The target is a DUF7662 domain-containing protein, or possibly one domain of it, and the binder is a 121-residue nanobody.

Target sequence: MTNYDALRDYLKAHKQAEFVLSFDQIEEIIDAALPRAAHRASWWETLRSPQEKMPQREACIEAGFIATRQPDGKSVKFKKAPRDRRRPRDDEDLEI

Starting nanobody: EVQLVESGGGLVQPGGSLRLSCAASGSIFGVLRQAWYRQAPGKGRELVAGIIVGAGELYADSVKGRFTISRDNAKNTLYLQMNSLRPEDTAVYYCAFRVRDSDTGERTIYWGQGTLVTVSS

This is the structural model for those sequences.
Amino acid sequence: MTNYDALRDYLKAHKQAEFVLSFDQIEEIIDAALPRAAHRASWWETLRSPQEKMPQREACIEAGFIATRQPDGKSVKFKKAPRDRRRPRDDEDLEI
Amino acid sequence: EVQLVESGGGLVQPGGSLRLSCAASGSIFGVLRQAWYRQAPGKGRELVAGIIVGAGELYADSVKGRFTISRDNAKNTLYLQMNSLRPEDTAVYYCAFRVRDSDTGERTIYWGQGTLVTVSS
């Protein structure tokens, strides 16, 4: 049984809002080999449909992170997702 | 080949502290993870804390804020500082290193013999 709950817990405890983990590091966190599908960017990222519930995506979503497979093909960037979907660039407009 | 020897276990009252040590010897190359596990009577072995090379530390939720993992690379020693101990922390504590074998490329985990921690009045 692959323990993606361990990835969720690691991400929840992580203090940086943005960082990169190699596949080796992720495998040590989950204590299991990643499947071949993990080399595809789409396996990590939420694409198309929220009904495609996958344990690695659910781990990231529950921890509040967006995962992006990096161009080197062997690492993943994790970036803390905003809690408010409308927050980022419109804050200045609200303050005027 | 890696040999691991734990020490520092014992009997302690609730609220007390212990420091576990894991001395590593032999050919220590290709380390991927250094971790502490524990096994309470009648239960499975569970991860307590780990250091993942290049990725920092992780802790089980039940020990966060109470336990601190650390290492001394010069002495090849892994530590677990256990504070605010509770009866439910009673277990045999095991040190484990996962390494990548330079000959086969396979990942291998080495275990210590374990050290007993008893938290009781």

The site is mostly helical: target residues D9, Y10, D24, Q25, E27, E28 and I29 lie in helices, L21 in a strand and D31 in a loop. Numbering runs sequentially along each chain, not by an antibody scheme. All structures and binding outcomes here are computed, not measured. Each round edits the nanobody and is compared with the baseline, the best design so far.

Q: In CDR1, L32 packs against target E28. Classify the L32N variant as predicted to be affinity-enhancing, affinity-reducing, or neutral.

A: Affinity-reducing, in the prediction. No reliable binding pose emerges. Asparagine is shorter and polar, and probably cannot replace leucine's packing against the glutamate's carbon chain.

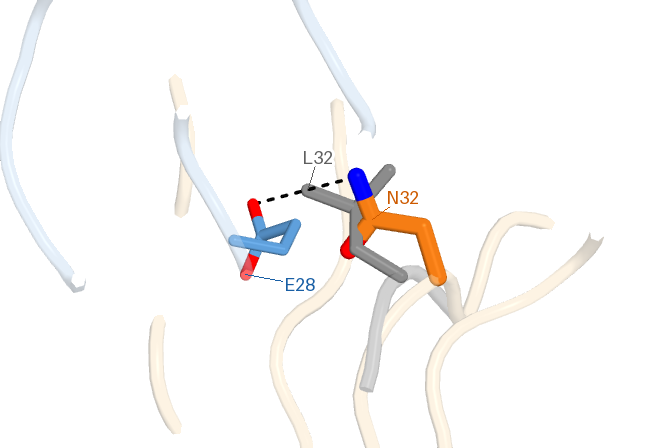
L32N beside target E28, with the old side chain gray, the new one orange and target residues blue. The close-ups each come from a single predicted structure, whose polar contacts are dashed; the text goes by what most predictions agree on, which may be fewer bonds.

Q: If the same L32, resting on target E28, became serine (L32S), would the nanobody be expected to lose grip?

A: Yes, its predicted grip loosens, again without a dependable pose. Two smaller polar replacements now suggest that this position needs nonpolar bulk.

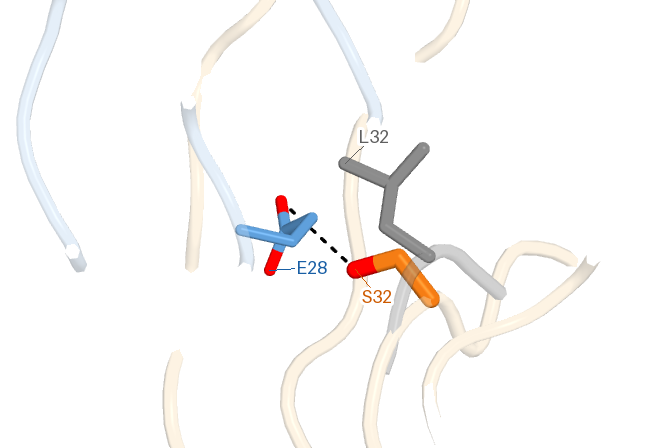
L32S with target E28.

Q: R33 in CDR1 hydrogen-bonds to the backbone of target E28 and forms salt bridges with E28 and D31. What does R33K do to the modelled strength of the complex?

A: It strengthens the modelled complex. K33 keeps those bonds and adds packing on E28. Nanobody framework residue Y37 gains a hydrogen bond to D31, and R98 in CDR3 now packs against E28. The slimmer lysine may let its neighbors settle closer while supplying the same charge. R33K joins the baseline.

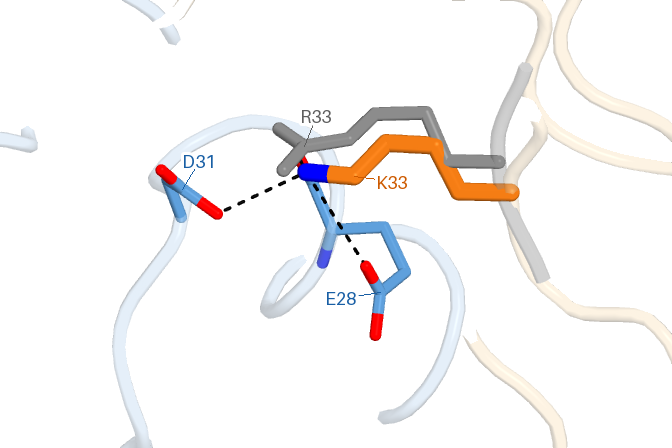
R33K with target E28 and D31.

Q: R100 in CDR3 forms a salt bridge with target D24. Indicate whether R100H is predicted to raise, lower, or preserve binding.

A: It lowers predicted binding. H100 makes no lasting contact, probably because histidine is shorter and mostly uncharged. The nanobody's R107 picks up packing and a salt bridge with D24, while L32 loses its contact there.

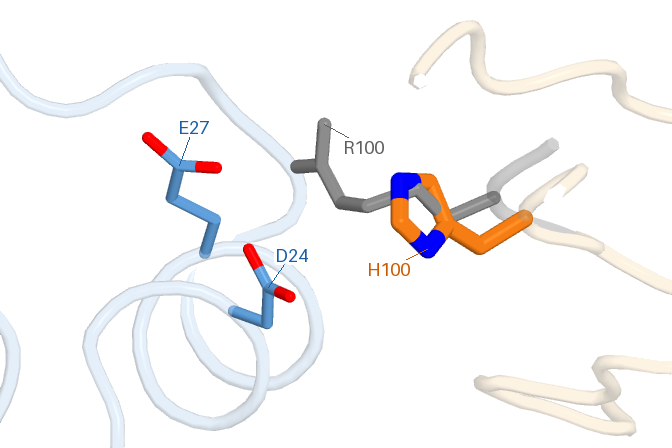
R100H with target D24 and E27.

Q: K33 bonds to the backbone of target E28, packs against that residue, and pairs with the charges of E28 and D31. How would you classify the predicted effect of K33Y on affinity?

A: Strongly affinity-reducing, with no convincing pose in the prediction. Tyrosine likely suffers both from its lack of charge and from placing a bulky ring by two carboxylates.

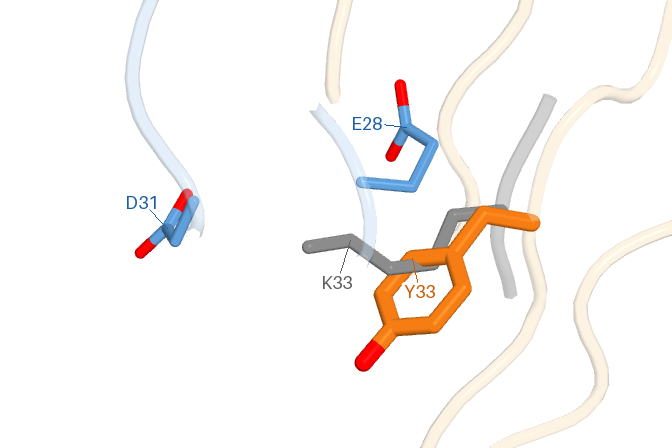
K33Y with target E28 and D31.

Q: In CDR2, the V53 backbone hydrogen-bonds to target Q25, while A55 packs on Q25 and bonds through its backbone to Y10. Would V53L/A55L be expected to lose grip?

A: Yes, its predicted grip loosens. L53 keeps its bond, and L55 packs against Y10, L21, Q25 and I29. However, the backbone bonds from position 55 to Y10 and from nanobody G54 to Q25 disappear. The added bulk may displace the loop, though neither edit can be singled out.

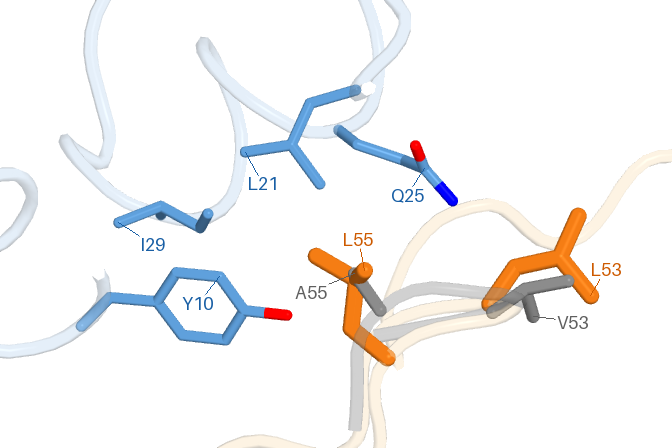
V53L/A55L with target Y10, L21, Q25 and I29.

Q: R98 in CDR3 packs against target E28 and forms salt bridges with E28 and D31. What does R98Y do to the modelled strength of the complex?

A: It weakens the modelled complex. Y98 only grazes those acids, and nanobody Y37 loses its bond to D31. R107 trades its salt bridge with E27 for one with D31, which apparently cannot make up for the missing charge.

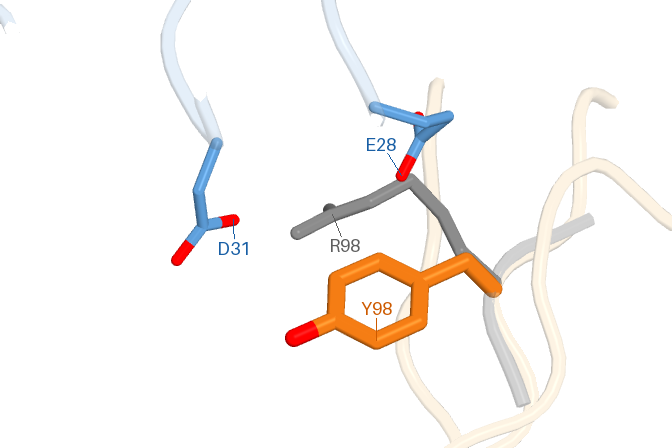
R98Y with target E28 and D31.

Q: I52 in CDR2 packs against target Q25, E28 and I29. Indicate whether I52R is predicted to raise, lower, or preserve binding.

A: It sharply lowers predicted binding, and no trustworthy pose is found. Although the site is acidic, this spot seems to need compact nonpolar packing, which a long, charged arginine would disrupt.

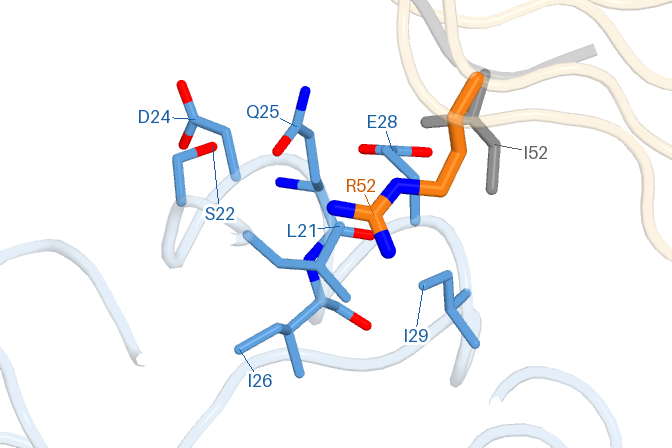
I52R placed on the baseline's pose, with surrounding target residues including Q25, E28 and I29.

Q: R107 in CDR3 packs on target E27 and forms salt bridges with E27 and E28. Classify R107K by its predicted effect on affinity.

A: Affinity-enhancing, in the prediction. K107 retains both salt bridges but drops the packing on E27. Charge seems to be what matters here, though the contacts do not explain the gain. R107K is carried forward.

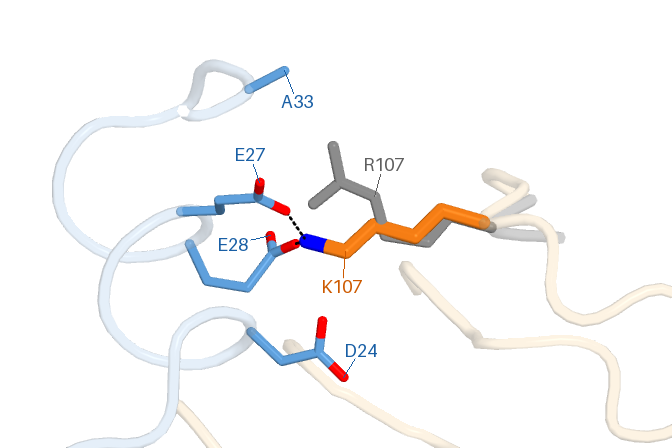
R107K with target D24, E27, E28 and A33.

Q: R100 pairs with target D24. If the R100N variant were made, would it be expected to lose grip?

A: Yes, its predicted grip loosens greatly, leaving no reliable pose. Like histidine, asparagine lacks arginine's reach and firm positive charge, and D24 probably calls for both.

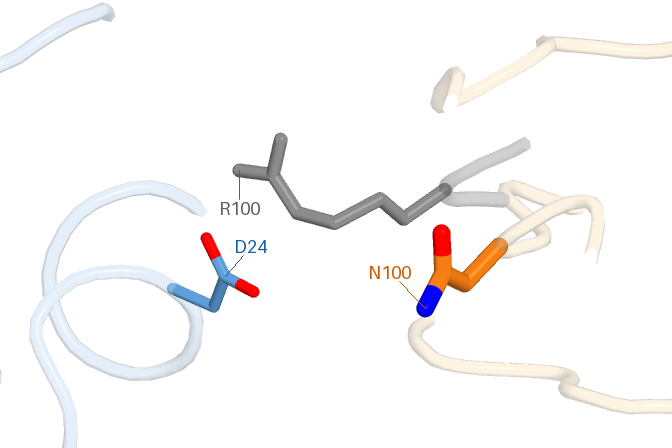
R100N placed on the baseline's pose, with target D24.

Q: Neither V99 nor S102 in CDR3 has a consistent target contact. What does V99L/S102R do to the modelled strength of the complex?

A: Nothing notable in the model. Neither new side chain engages the target, suggesting that extra positive charge is of little use without an acid in reach. The baseline stays as it is.

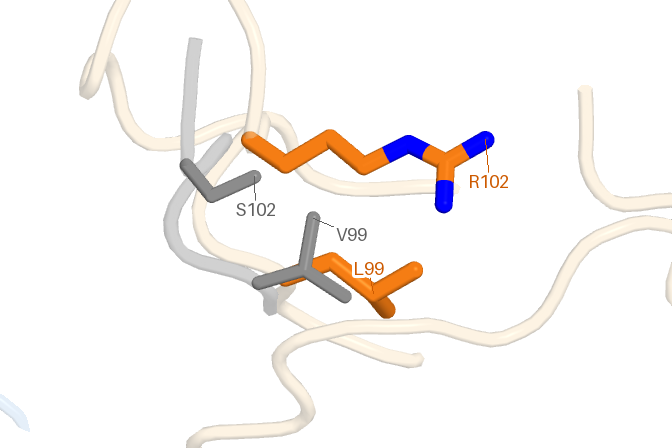
V99L/S102R, with no target residue near enough to draw.

Q: K33 engages target E28 and D31, and R100 pairs with D24. Indicate whether K33H/R100H is predicted to raise, lower, or preserve binding.

A: It lowers predicted binding severely, with no credible pose. Two salt-bridging charges are largely lost at once. R100H alone cost less on an earlier baseline, so K33H probably adds to the damage.

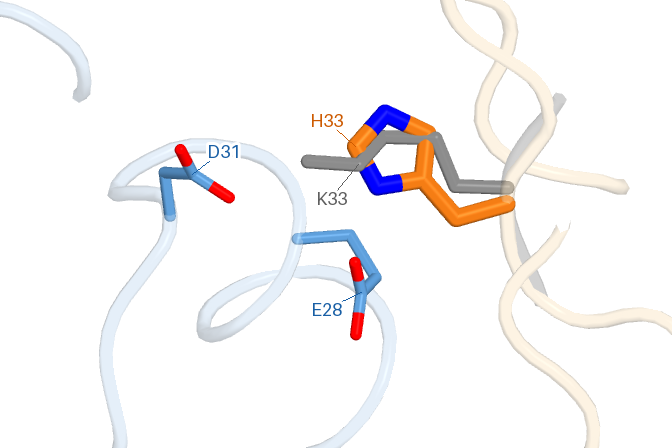
The K33H edit placed on the baseline's pose, with target E28 and D31.

Q: L58 in CDR2 currently packs against target I29, while V99 has no consistent contact. Classify L58I/V99L as predicted to be affinity-enhancing, affinity-reducing, or neutral.

A: Affinity-enhancing, in the prediction. I58 packs against Y10 instead, and L99 stays out of contact. Isoleucine's branching may suit the aromatic ring, but L58I is not tested alone, so the gain belongs to the pair. Both edits enter the baseline.

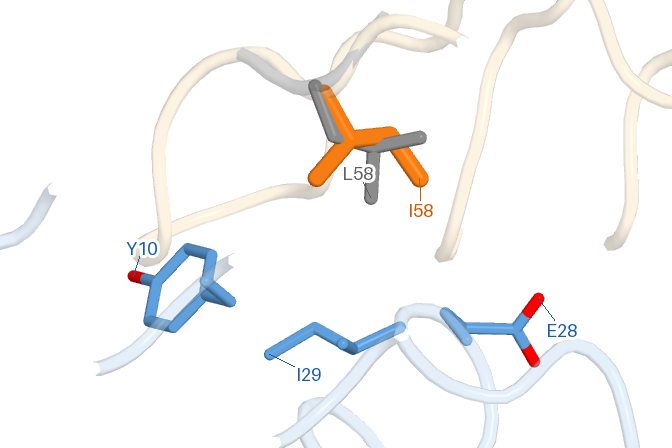
The L58I edit with target Y10, E28 and I29.

Q: I58 rests against target Y10. Would the I58W variant be expected to lose grip?

A: Yes, its predicted grip loosens markedly, and the pose becomes uncertain. Tryptophan is also hydrophobic, but is probably too large for a space that accepts leucine or isoleucine.

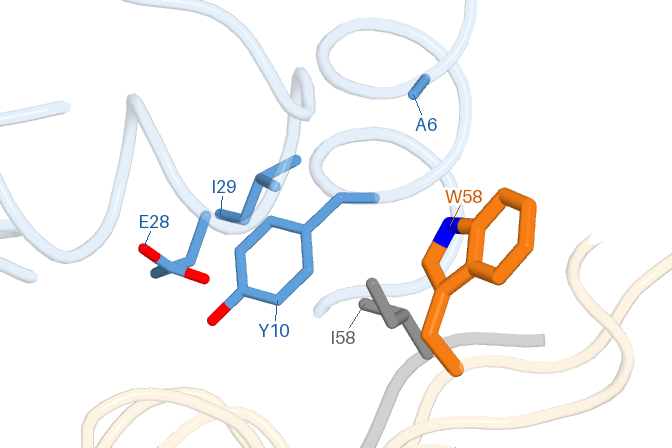
I58W with target A6, Y10, E28 and I29.

Q: K33 still packs on target E28, bonds to its backbone, and forms salt bridges with E28 and D31. What does K33G do to the modelled strength of the complex?

A: It greatly weakens the modelled complex. G33 hardly reaches E28, and nanobody K107 also loses its salt bridge with that residue. Since glycine fares badly just as tyrosine does, the missing charged side chain is the likely common cause.

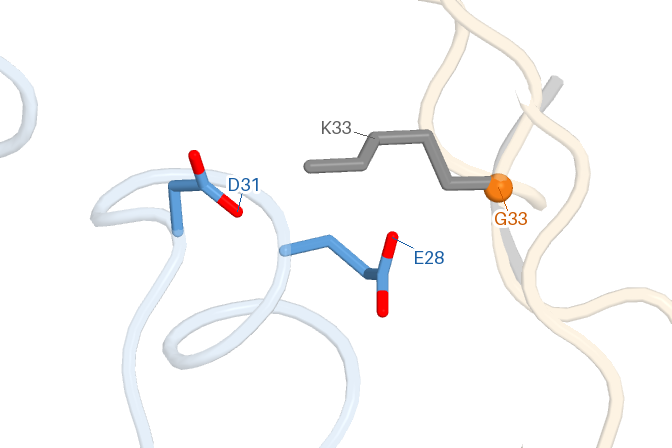
K33G with target E28 and D31.

Q: R98 forms salt bridges with target E28 and D31, and R100 forms one with D24. Indicate whether R98Q/R100Y is predicted to raise, lower, or preserve binding.

A: It lowers predicted binding steeply, and no dependable pose results. Both new residues can hydrogen-bond, but neither is charged. That fits the earlier losses at these positions, although each edit's share is unknown.

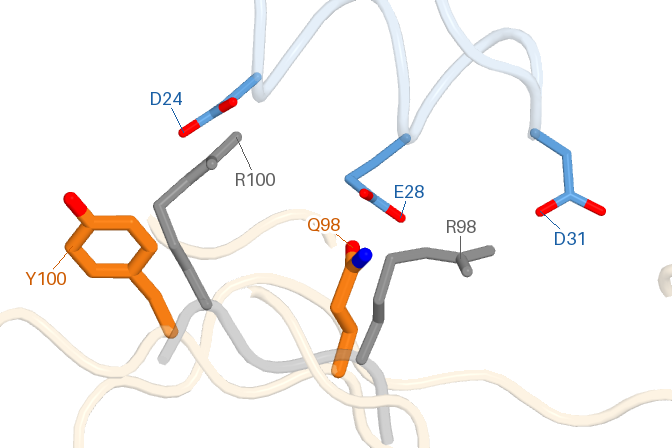
R98Q/R100Y placed on the baseline's pose, with target D24, E28 and D31.

Q: L32 packs against target D24 and E28, and the V53 backbone bonds to Q25. How would you classify the predicted effect of L32W/V53T on affinity?

A: Strongly affinity-reducing, with no convincing pose in the prediction. Tryptophan may crowd the helix, or the more polar threonine may unsettle CDR2. The two effects cannot be separated.

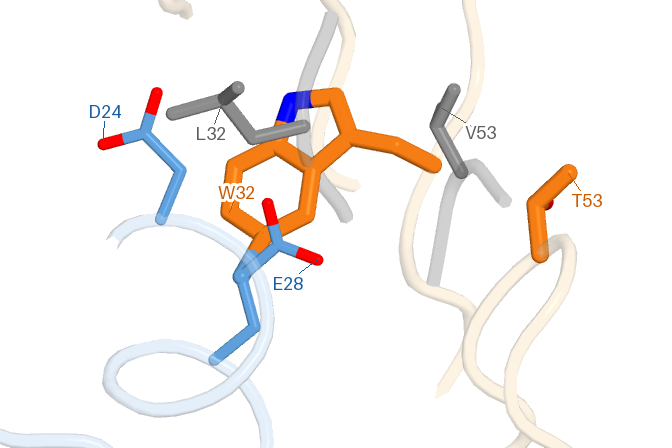
L32W/V53T with target D24 and E28.

The best design overall is R33K/L58I/V99L/R107K. It is predicted to bind far better than the starting nanobody, with moderate confidence in the modelled interface.

Final nanobody: EVQLVESGGGLVQPGGSLRLSCAASGSIFGVLKQAWYRQAPGKGRELVAGIIVGAGEIYADSVKGRFTISRDNAKNTLYLQMNSLRPEDTAVYYCAFRLRDSDTGEKTIYWGQGTLVTVSS

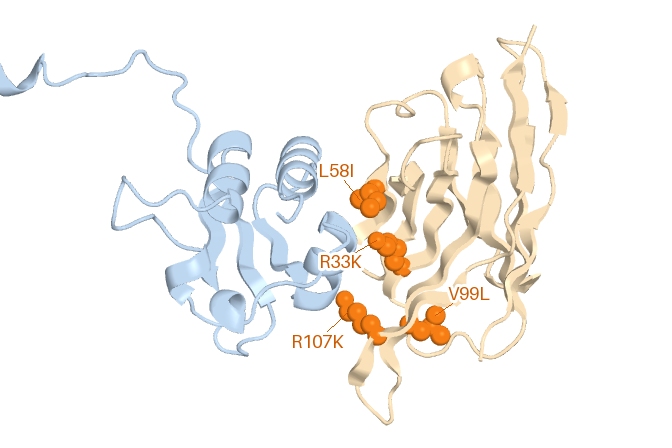
The final complex, with the target pale blue, the nanobody pale orange and side chains that differ from the start as orange spheres.

For this target, the predictions favor long, positively charged side chains facing the acidic patch. Nanobody K33 and R98 pair with target E28 and D31, R100 with D24, and K107 with D24, E27 and E28. Lysine is preferred to arginine at 33 and 107. Framework Y37 adds a hydrogen bond to D31.

Alongside those charges, the predictions favor medium-sized aliphatic residues: nanobody L32 against target D24 and E28, I52 against Q25, E28 and I29, and I58 against Y10. They also favor keeping V53, G54 and A55, whose backbones bond to target Q25 and Y10.

They disfavor uncharged replacements at nanobody positions 33, 98 and 100, small polar residues at 32, arginine at 52, tryptophan at 58, and enlarging 53 and 55 together.